# Mutating a helical minibinder against a bacterial toxin

Target, a bacterial toxin: MYELSLAAAEDIETIFVESIARFGVQQTEVYVEDLQNCLLLLGEHPGMGRIADDIRTDYRAFPHQSHVIYYQEEADRIFVVRVLHKHMDAINTFQLFSGVGPSQAIDI

Starting binder, 86 residues: SDREERFERLLVRARLQAFRELLSRAVGGEFLSEDDLDDVKDDFIDRVMRELGGLVEDVDRFRRATREAWDKFARLILANVRRDDQ

Predicted structure:
């Protein structure tokens, strides 16, 4: 099982809107389905992502196509904190937005 | 607060369901006029409220936020589908 932070949902929505504009609705539906299947698999096997302590303690990162899924393991699910393009500087990105950190947006 | 976090997580689920529903209909070649979307919107909102509405305390706020997300995504998809036809 997985859940998305608001920031991760906004990341995903931006990706989908850009995909529709560039590749059309049919190609985007394939990508949407592939991403959902990836997130479900990560929820069943949270250890699949590499440990990303270089970004934040307890973060994991899993590459999916042109993006990287950043998530935390919760008791019975993963919590997806961001979905960033693989060429973005993740360390710099998380440092710039650390004031609204995932820990403040995530309470069980 | 725990209530606001729960509301946010549930709304994220509803927003993604709205996007997926609209995308699936566009792929299927269904009509995507505003009038056609009004009928589909009410059915979708009713389904989301049956699934998730019992999990929130402010049901009216959740329904309104879900309608707003549908309207936003519908307009975005309509704009891009019509552009592809040209």

The target site combined a strand edge (Y2, E3, L4, with E74, R77 and F79 nearby) and a helical face running from L6 to Q36. It mixed nonpolar side chains, including F16, I20, V25 and V32, with acidic ones such as E13 and E29. The binder met it mainly through helix 1, with a smaller contribution from helix 3.

All structures and binding effects were computed from modelled interfaces, not measured. Mutations refer to the binder, and each round was built on and compared with the current lead, initially the starting binder.

## 1. Round 1: L23->N

L23->N scored far below the starting binder. In helix 1, the leucine had nestled among target I20, V25, T28, E29 and V32, whereas the variant could not be placed reliably. A polar amide was probably a poor substitute in this largely nonpolar patch.

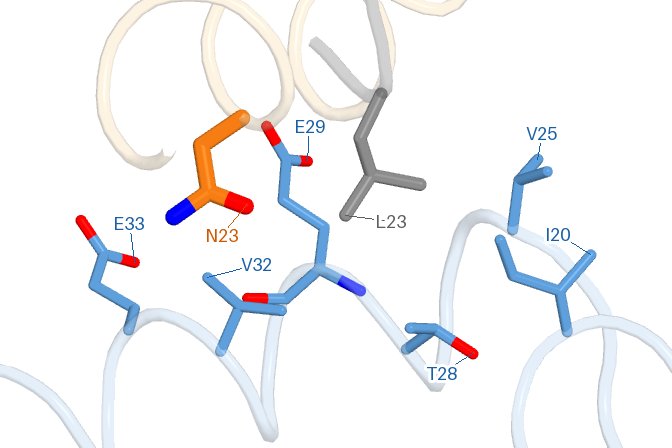
L23->N overlaid on the earlier pose near target I20, V25 and V32, with the old side chain gray, the new orange and target residues blue. Only one of the repeated predictions is pictured each time, with dashes for its possible hydrogen bonds; some don't hold up in repeat predictions, and the text doesn't count them.

## 2. Round 2: L16->E + V27->L

Predicted affinity was lower with L16->E + V27->L. The binder docked differently: position 16 lost its contact with target L4, and position 27 left target V25, Q26 and E29 for L6. Placing a charge beside a leucine may have been costly, but the two effects were not separated.

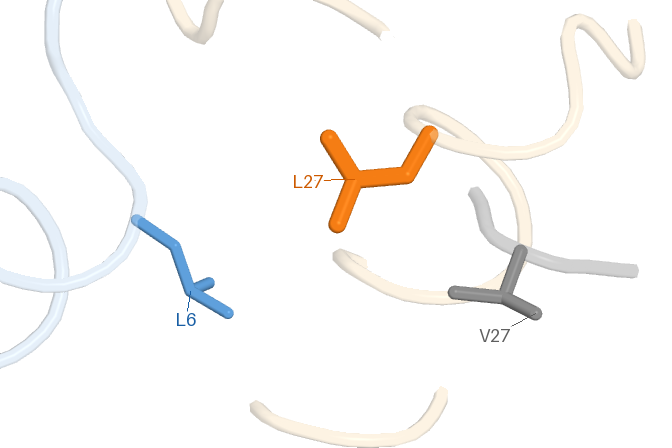
V27->L near target L6, with the old binder overlaid on the new pose.

## 3. Round 3: R15->M

R15->M was predicted to be strongly deleterious. The helix 1 arginine had formed a salt bridge with target E13, which uncharged methionine cannot do. No dependable binding mode emerged, suggesting that this ion pair helped position the helix.

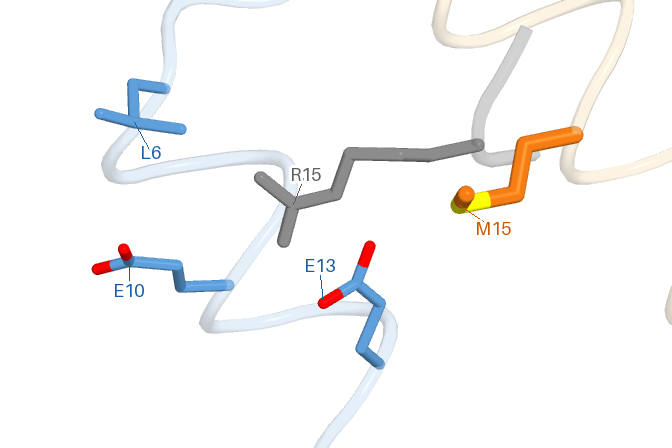
R15->M overlaid on the earlier pose beside target L6, E10 and E13.

## 4. Round 4: I77->N

The I77->N variant was a much poorer predicted binder, with an uncertain placement. This helix 3 isoleucine had only grazed target I20, too little to explain the loss. It may instead have supported the binder's own fold.

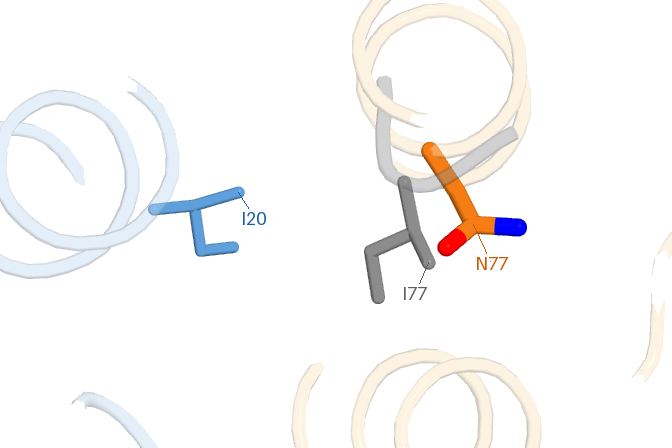
I77->N beside target I20.

## 5. Round 5: R20->A

R20->A was predicted to diminish binding. The helix 1 arginine had lain against target V32 and hydrogen-bonded to Q36, while the short alanine made no consistent contact. The binder also shifted, separating its E8 from target L6.

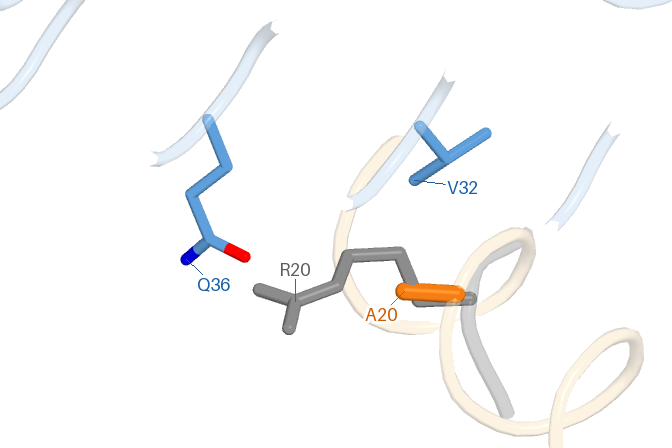
R20->A beside target V32 and Q36.

## 6. Round 6: R20->L + V27->I

Together, R20->L + V27->I scored below the current lead. L20 still touched target V32 but could not hydrogen-bond to Q36, and I27 kept the valine's partners. Binder F19 and L23 lost contact with target I20 and V32, respectively. The missing hydrogen bond was a plausible cause, though not an isolated one.

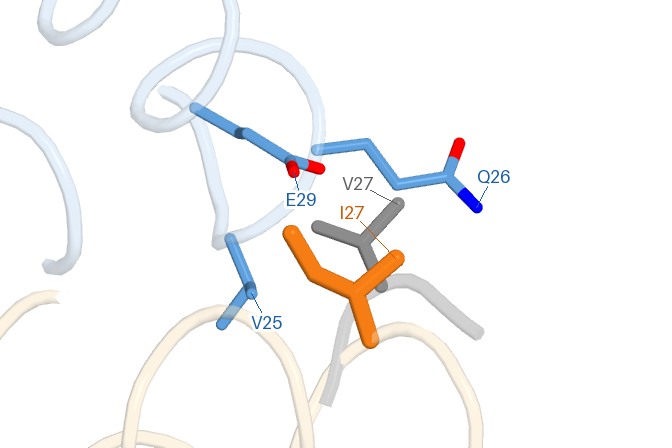
V27->I beside target V25, Q26 and E29.

## 7. Round 7: V12->H + A26->G

Predicted affinity fell sharply with V12->H + A26->G, and the docking became unreliable. V12 had sat against target L4, L6 and A9, and A26 against target V25. Histidine may have crowded the first patch, or flexible glycine may have loosened helix 1.

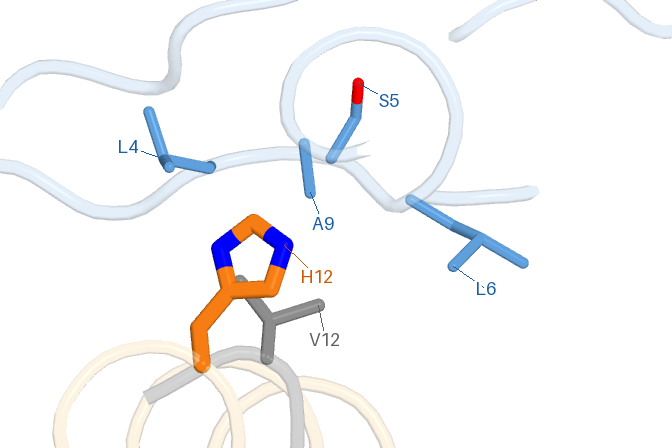
V12->H overlaid on the earlier pose near target L4, L6 and A9.

## 8. Round 8: R15->M + V27->I

The pair R15->M + V27->I scored far below the current lead. The variant lacked the charge that had paired with target E13 and had no well-defined pose. R15->M alone had behaved the same way, so this said little about I27.

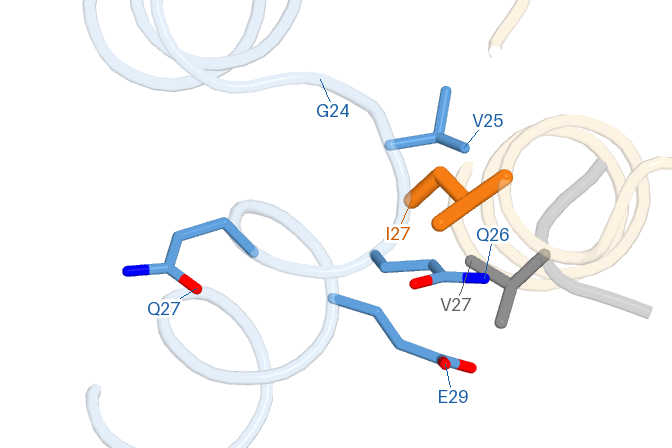
V27->I overlaid on the earlier pose near target V25, Q26 and E29.

## 9. Round 9: L16->F

L16->F was predicted to be beneficial and became the current lead. The leucine had touched target L4, whereas the phenylalanine reached target F16, V32 and Q36. Binder R20 also settled against target Q36. The broad ring probably covered this mostly nonpolar surface more fully.

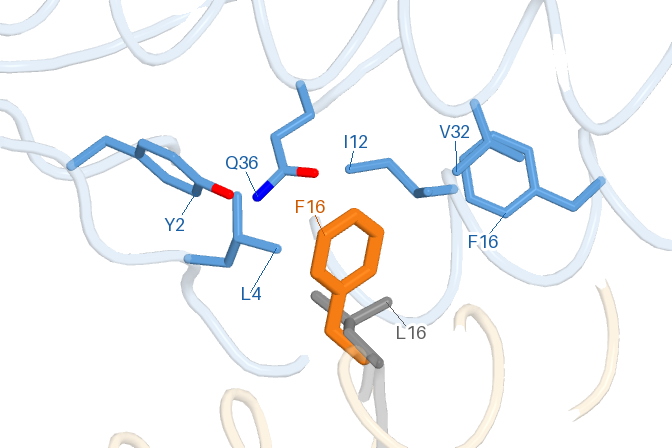
L16->F among target L4, I12, F16, V32 and Q36.

## 10. Round 10: R20->W + N80->I

R20->W + N80->I gave a poorer predicted binder. Tryptophan rested on target V32 and E33 but lost the hydrogen bond to Q36, which binder F16 also stopped touching. In helix 3, I80 kept target I20 but lost A21. Either mutation could have contributed.

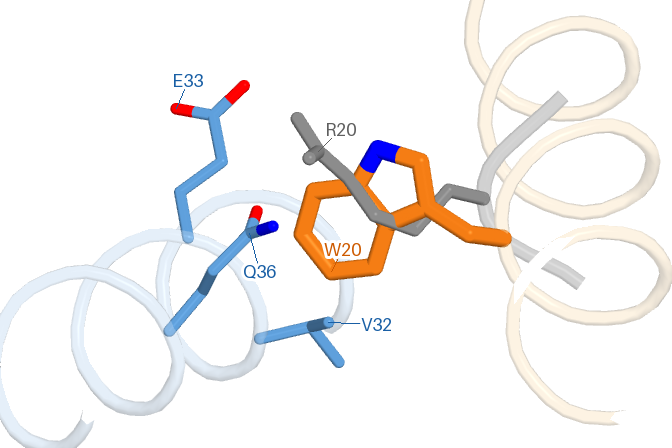
R20->W beside target V32, E33 and Q36.

## 11. Round 11: R15->M

On the lead carrying L16->F, R15->M was predicted to diminish binding greatly. Without the salt bridge to target E13, the binder again had no reliable placement. The neighbouring phenylalanine evidently did not compensate.

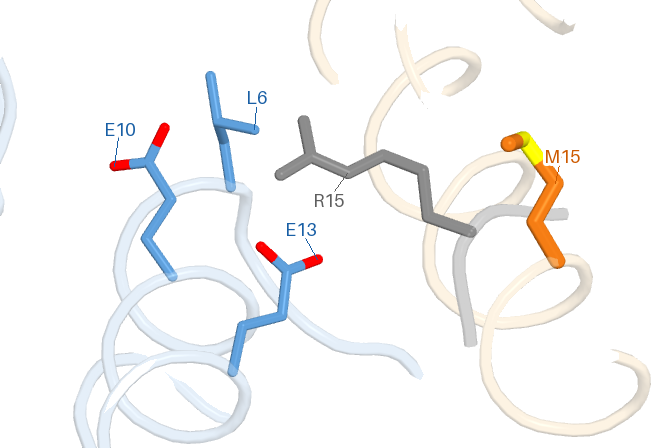
R15->M overlaid on the earlier pose beside target L6, E10 and E13.

## 12. Round 12: R9->H + F16->T

R9->H + F16->T was predicted to be roughly neutral and was not carried forward. H9 lost the arginine's salt bridges to target E3 and E74 and its contact with F79, while T16 merely brushed target E13. These losses did not explain the similar score. The binder adopted another pose, so the result did not show that either residue was dispensable in the original one.

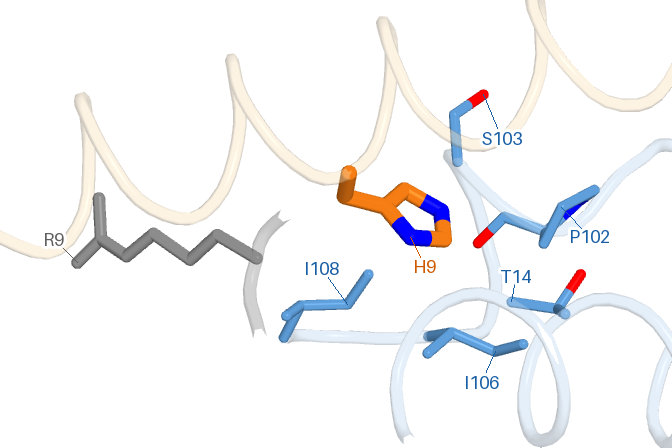
R9->H near target T14, P102, I106 and I108, with the old binder overlaid on the new pose.

## 13. Round 13: E8->I + R15->Y

Predicted affinity was much lower for E8->I + R15->Y. In a different pose, I8 met target A21, whereas E8 had lightly touched target L6. Y15 had no stable partner. Losing the bridge to target E13 was the likely cause, given the earlier methionine variants.

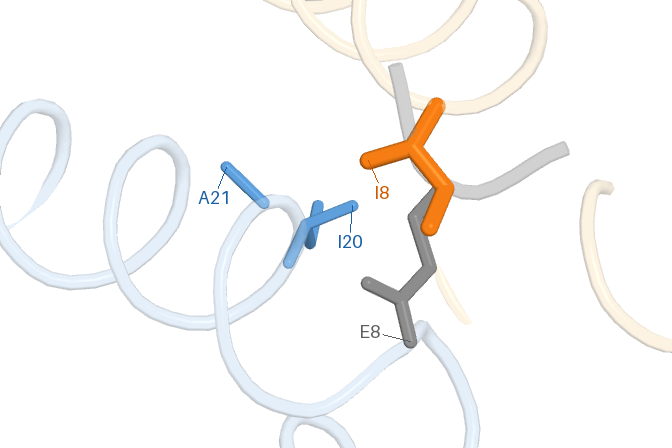
E8->I near target I20 and A21, with the old binder overlaid on the new pose.

## 14. Round 14: A26->G + I77->R

A26->G + I77->R was predicted to be highly deleterious and left the pose unresolved. Glycine removed the methyl group that had met target V25, and arginine put a charge near target I20. As with I77->N, losing a nonpolar side chain may have disturbed the fold, although glycine could also have been responsible.

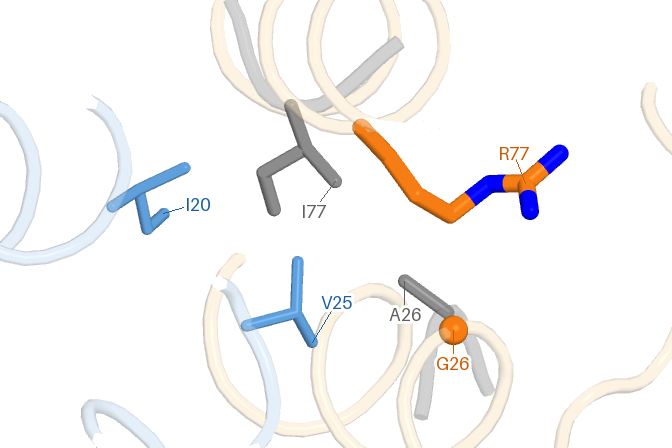
A26->G + I77->R beside target I20 and V25.

## 15. Round 15: L23->Y

L23->Y scored well below the current lead, a large loss with no trustworthy pose. Tyrosine was probably too bulky or polar for the hollow between target I20, V25 and V32. Together with the asparagine result, this suggested that both shape and hydrophobicity mattered here.

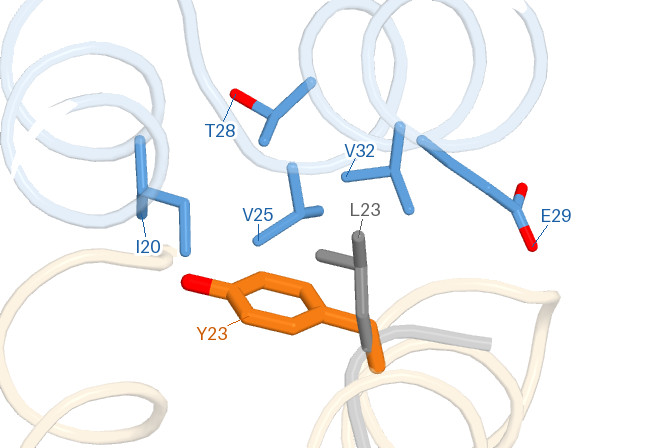
L23->Y overlaid on the earlier pose among target I20, V25, T28, E29 and V32.

## 16. Round 16: V12->A + V27->I

V12->A + V27->I was predicted to boost binding, and both mutations entered the current lead. A12 retained target L4 and L6 but lost A9, while I27 retained target V25, Q26 and E29. Binder L11 gained target L6, and binder F16 gained target I12. Binder R20 formed a salt bridge with target E29 and gave up packing against Q36, though not its hydrogen bond. A smaller residue at 12 may have let the helix sit closer, but neither mutation was tested alone.

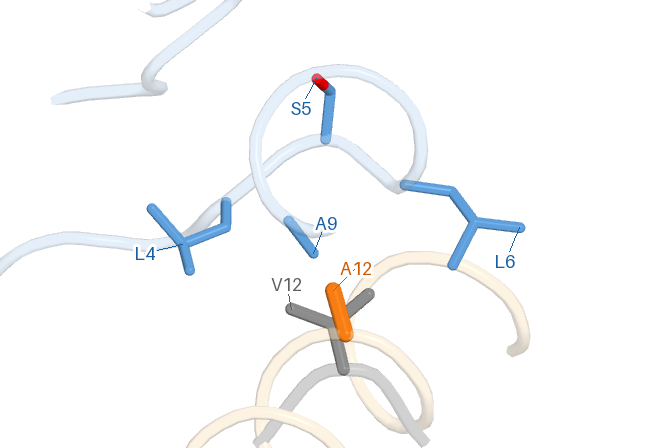
V12->A beside target L4, L6 and A9.

## 17. Round 17: R15->M + F73->Y

R15->M + F73->Y yielded a far poorer predicted binder. M15 held no steady contact, and position 73 in helix 3 moved from target E13 to V32. As the pose shifted, binder A12, L23 and N80 lost target L6, V25 and A21, respectively. The tyrosine's own effect remained unclear.

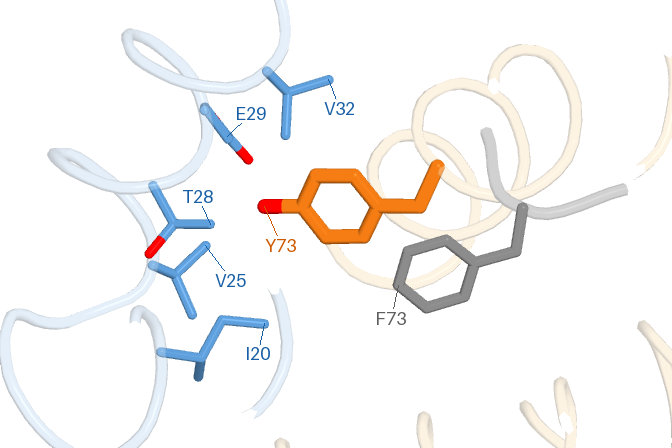
F73->Y near target I20, V25 and V32, with the old binder overlaid on the new pose.

## 18. Round 18: R15->M

R15->M alone lowered the current lead's predicted affinity substantially. The bridge to target E13 vanished, the binder shifted, and its R20 lost the bridge to target E29. This mutation was therefore sufficient for a large predicted loss without F73->Y.

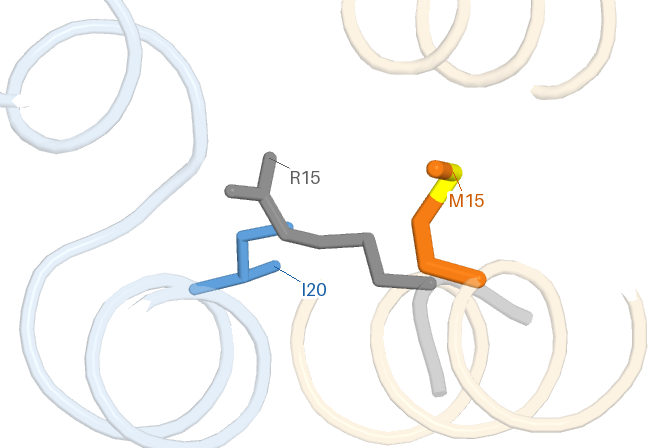
R15->M near target I20, with the old binder overlaid on the new pose.

## 19. Round 19: F16->I

F16->I scored far below the current lead. Isoleucine kept the ring's contacts with target L4 and I12 and added A9, while binder F19 gained target I20. However, binder R20 lost its salt bridge to target E29. The branched side chain may have seated the helix less well, though the contacts did not fully explain so large a drop.

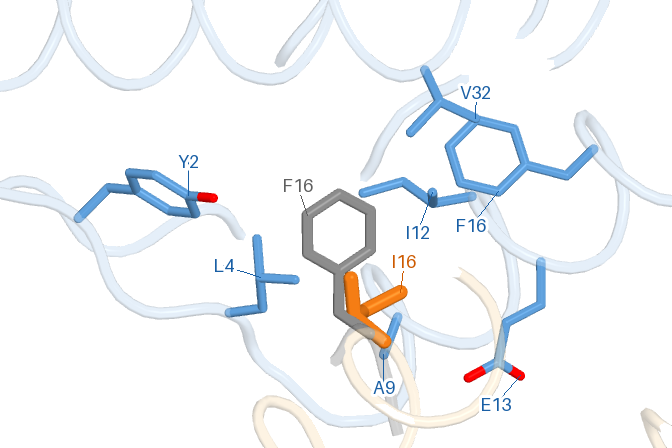
F16->I among target L4, A9, I12, F16 and V32.

## What the target wants from a binder

The best design carried V12->A + L16->F + V27->I. It scored far above the starting binder, and its interface was predicted with confidence.

Final sequence: SDREERFERLLARARFQAFRELLSRAIGGEFLSEDDLDDVKDDFIDRVMRELGGLVEDVDRFRRATREAWDKFARLILANVRRDDQ

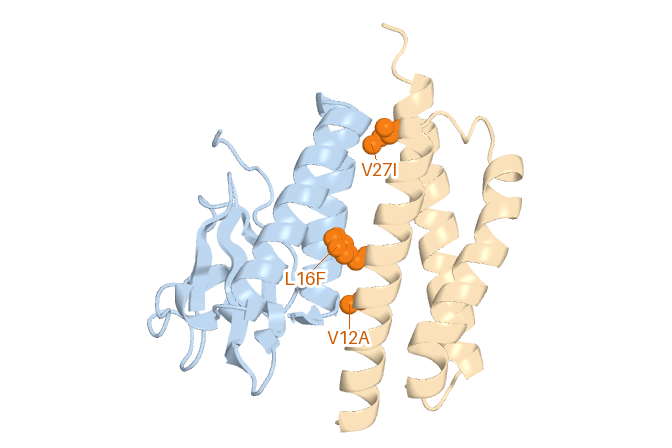
The final complex, with the target pale blue, the binder pale orange and mutated side chains as orange spheres.

The predictions favored a helix with well-fitted nonpolar side chains flanked by arginines. The clearest preferences were binder R15, paired with target E13, and binder L23, seated among target I20, V25 and V32. Position 16 favored phenylalanine over leucine or isoleucine near target L4 and I12. Position 20 favored arginine, which could lie along target V32 while reaching E29 and Q36. A small A12 against target L4 and L6 and a nonpolar I27 against target V25 were favored as a pair.

Binder R9 bridged to target E3 and E74, and binder F19, A26, F73 and N80 added packing, but their individual importance was not established. The predictions argued against removing the charge at 15, shortening 20 to alanine, or placing asparagine or tyrosine at 23. They also disfavored a polar residue at 77, despite its slight contact with the target. Glycine at 26 and histidine at 12 were suspect, but were tested only in combinations.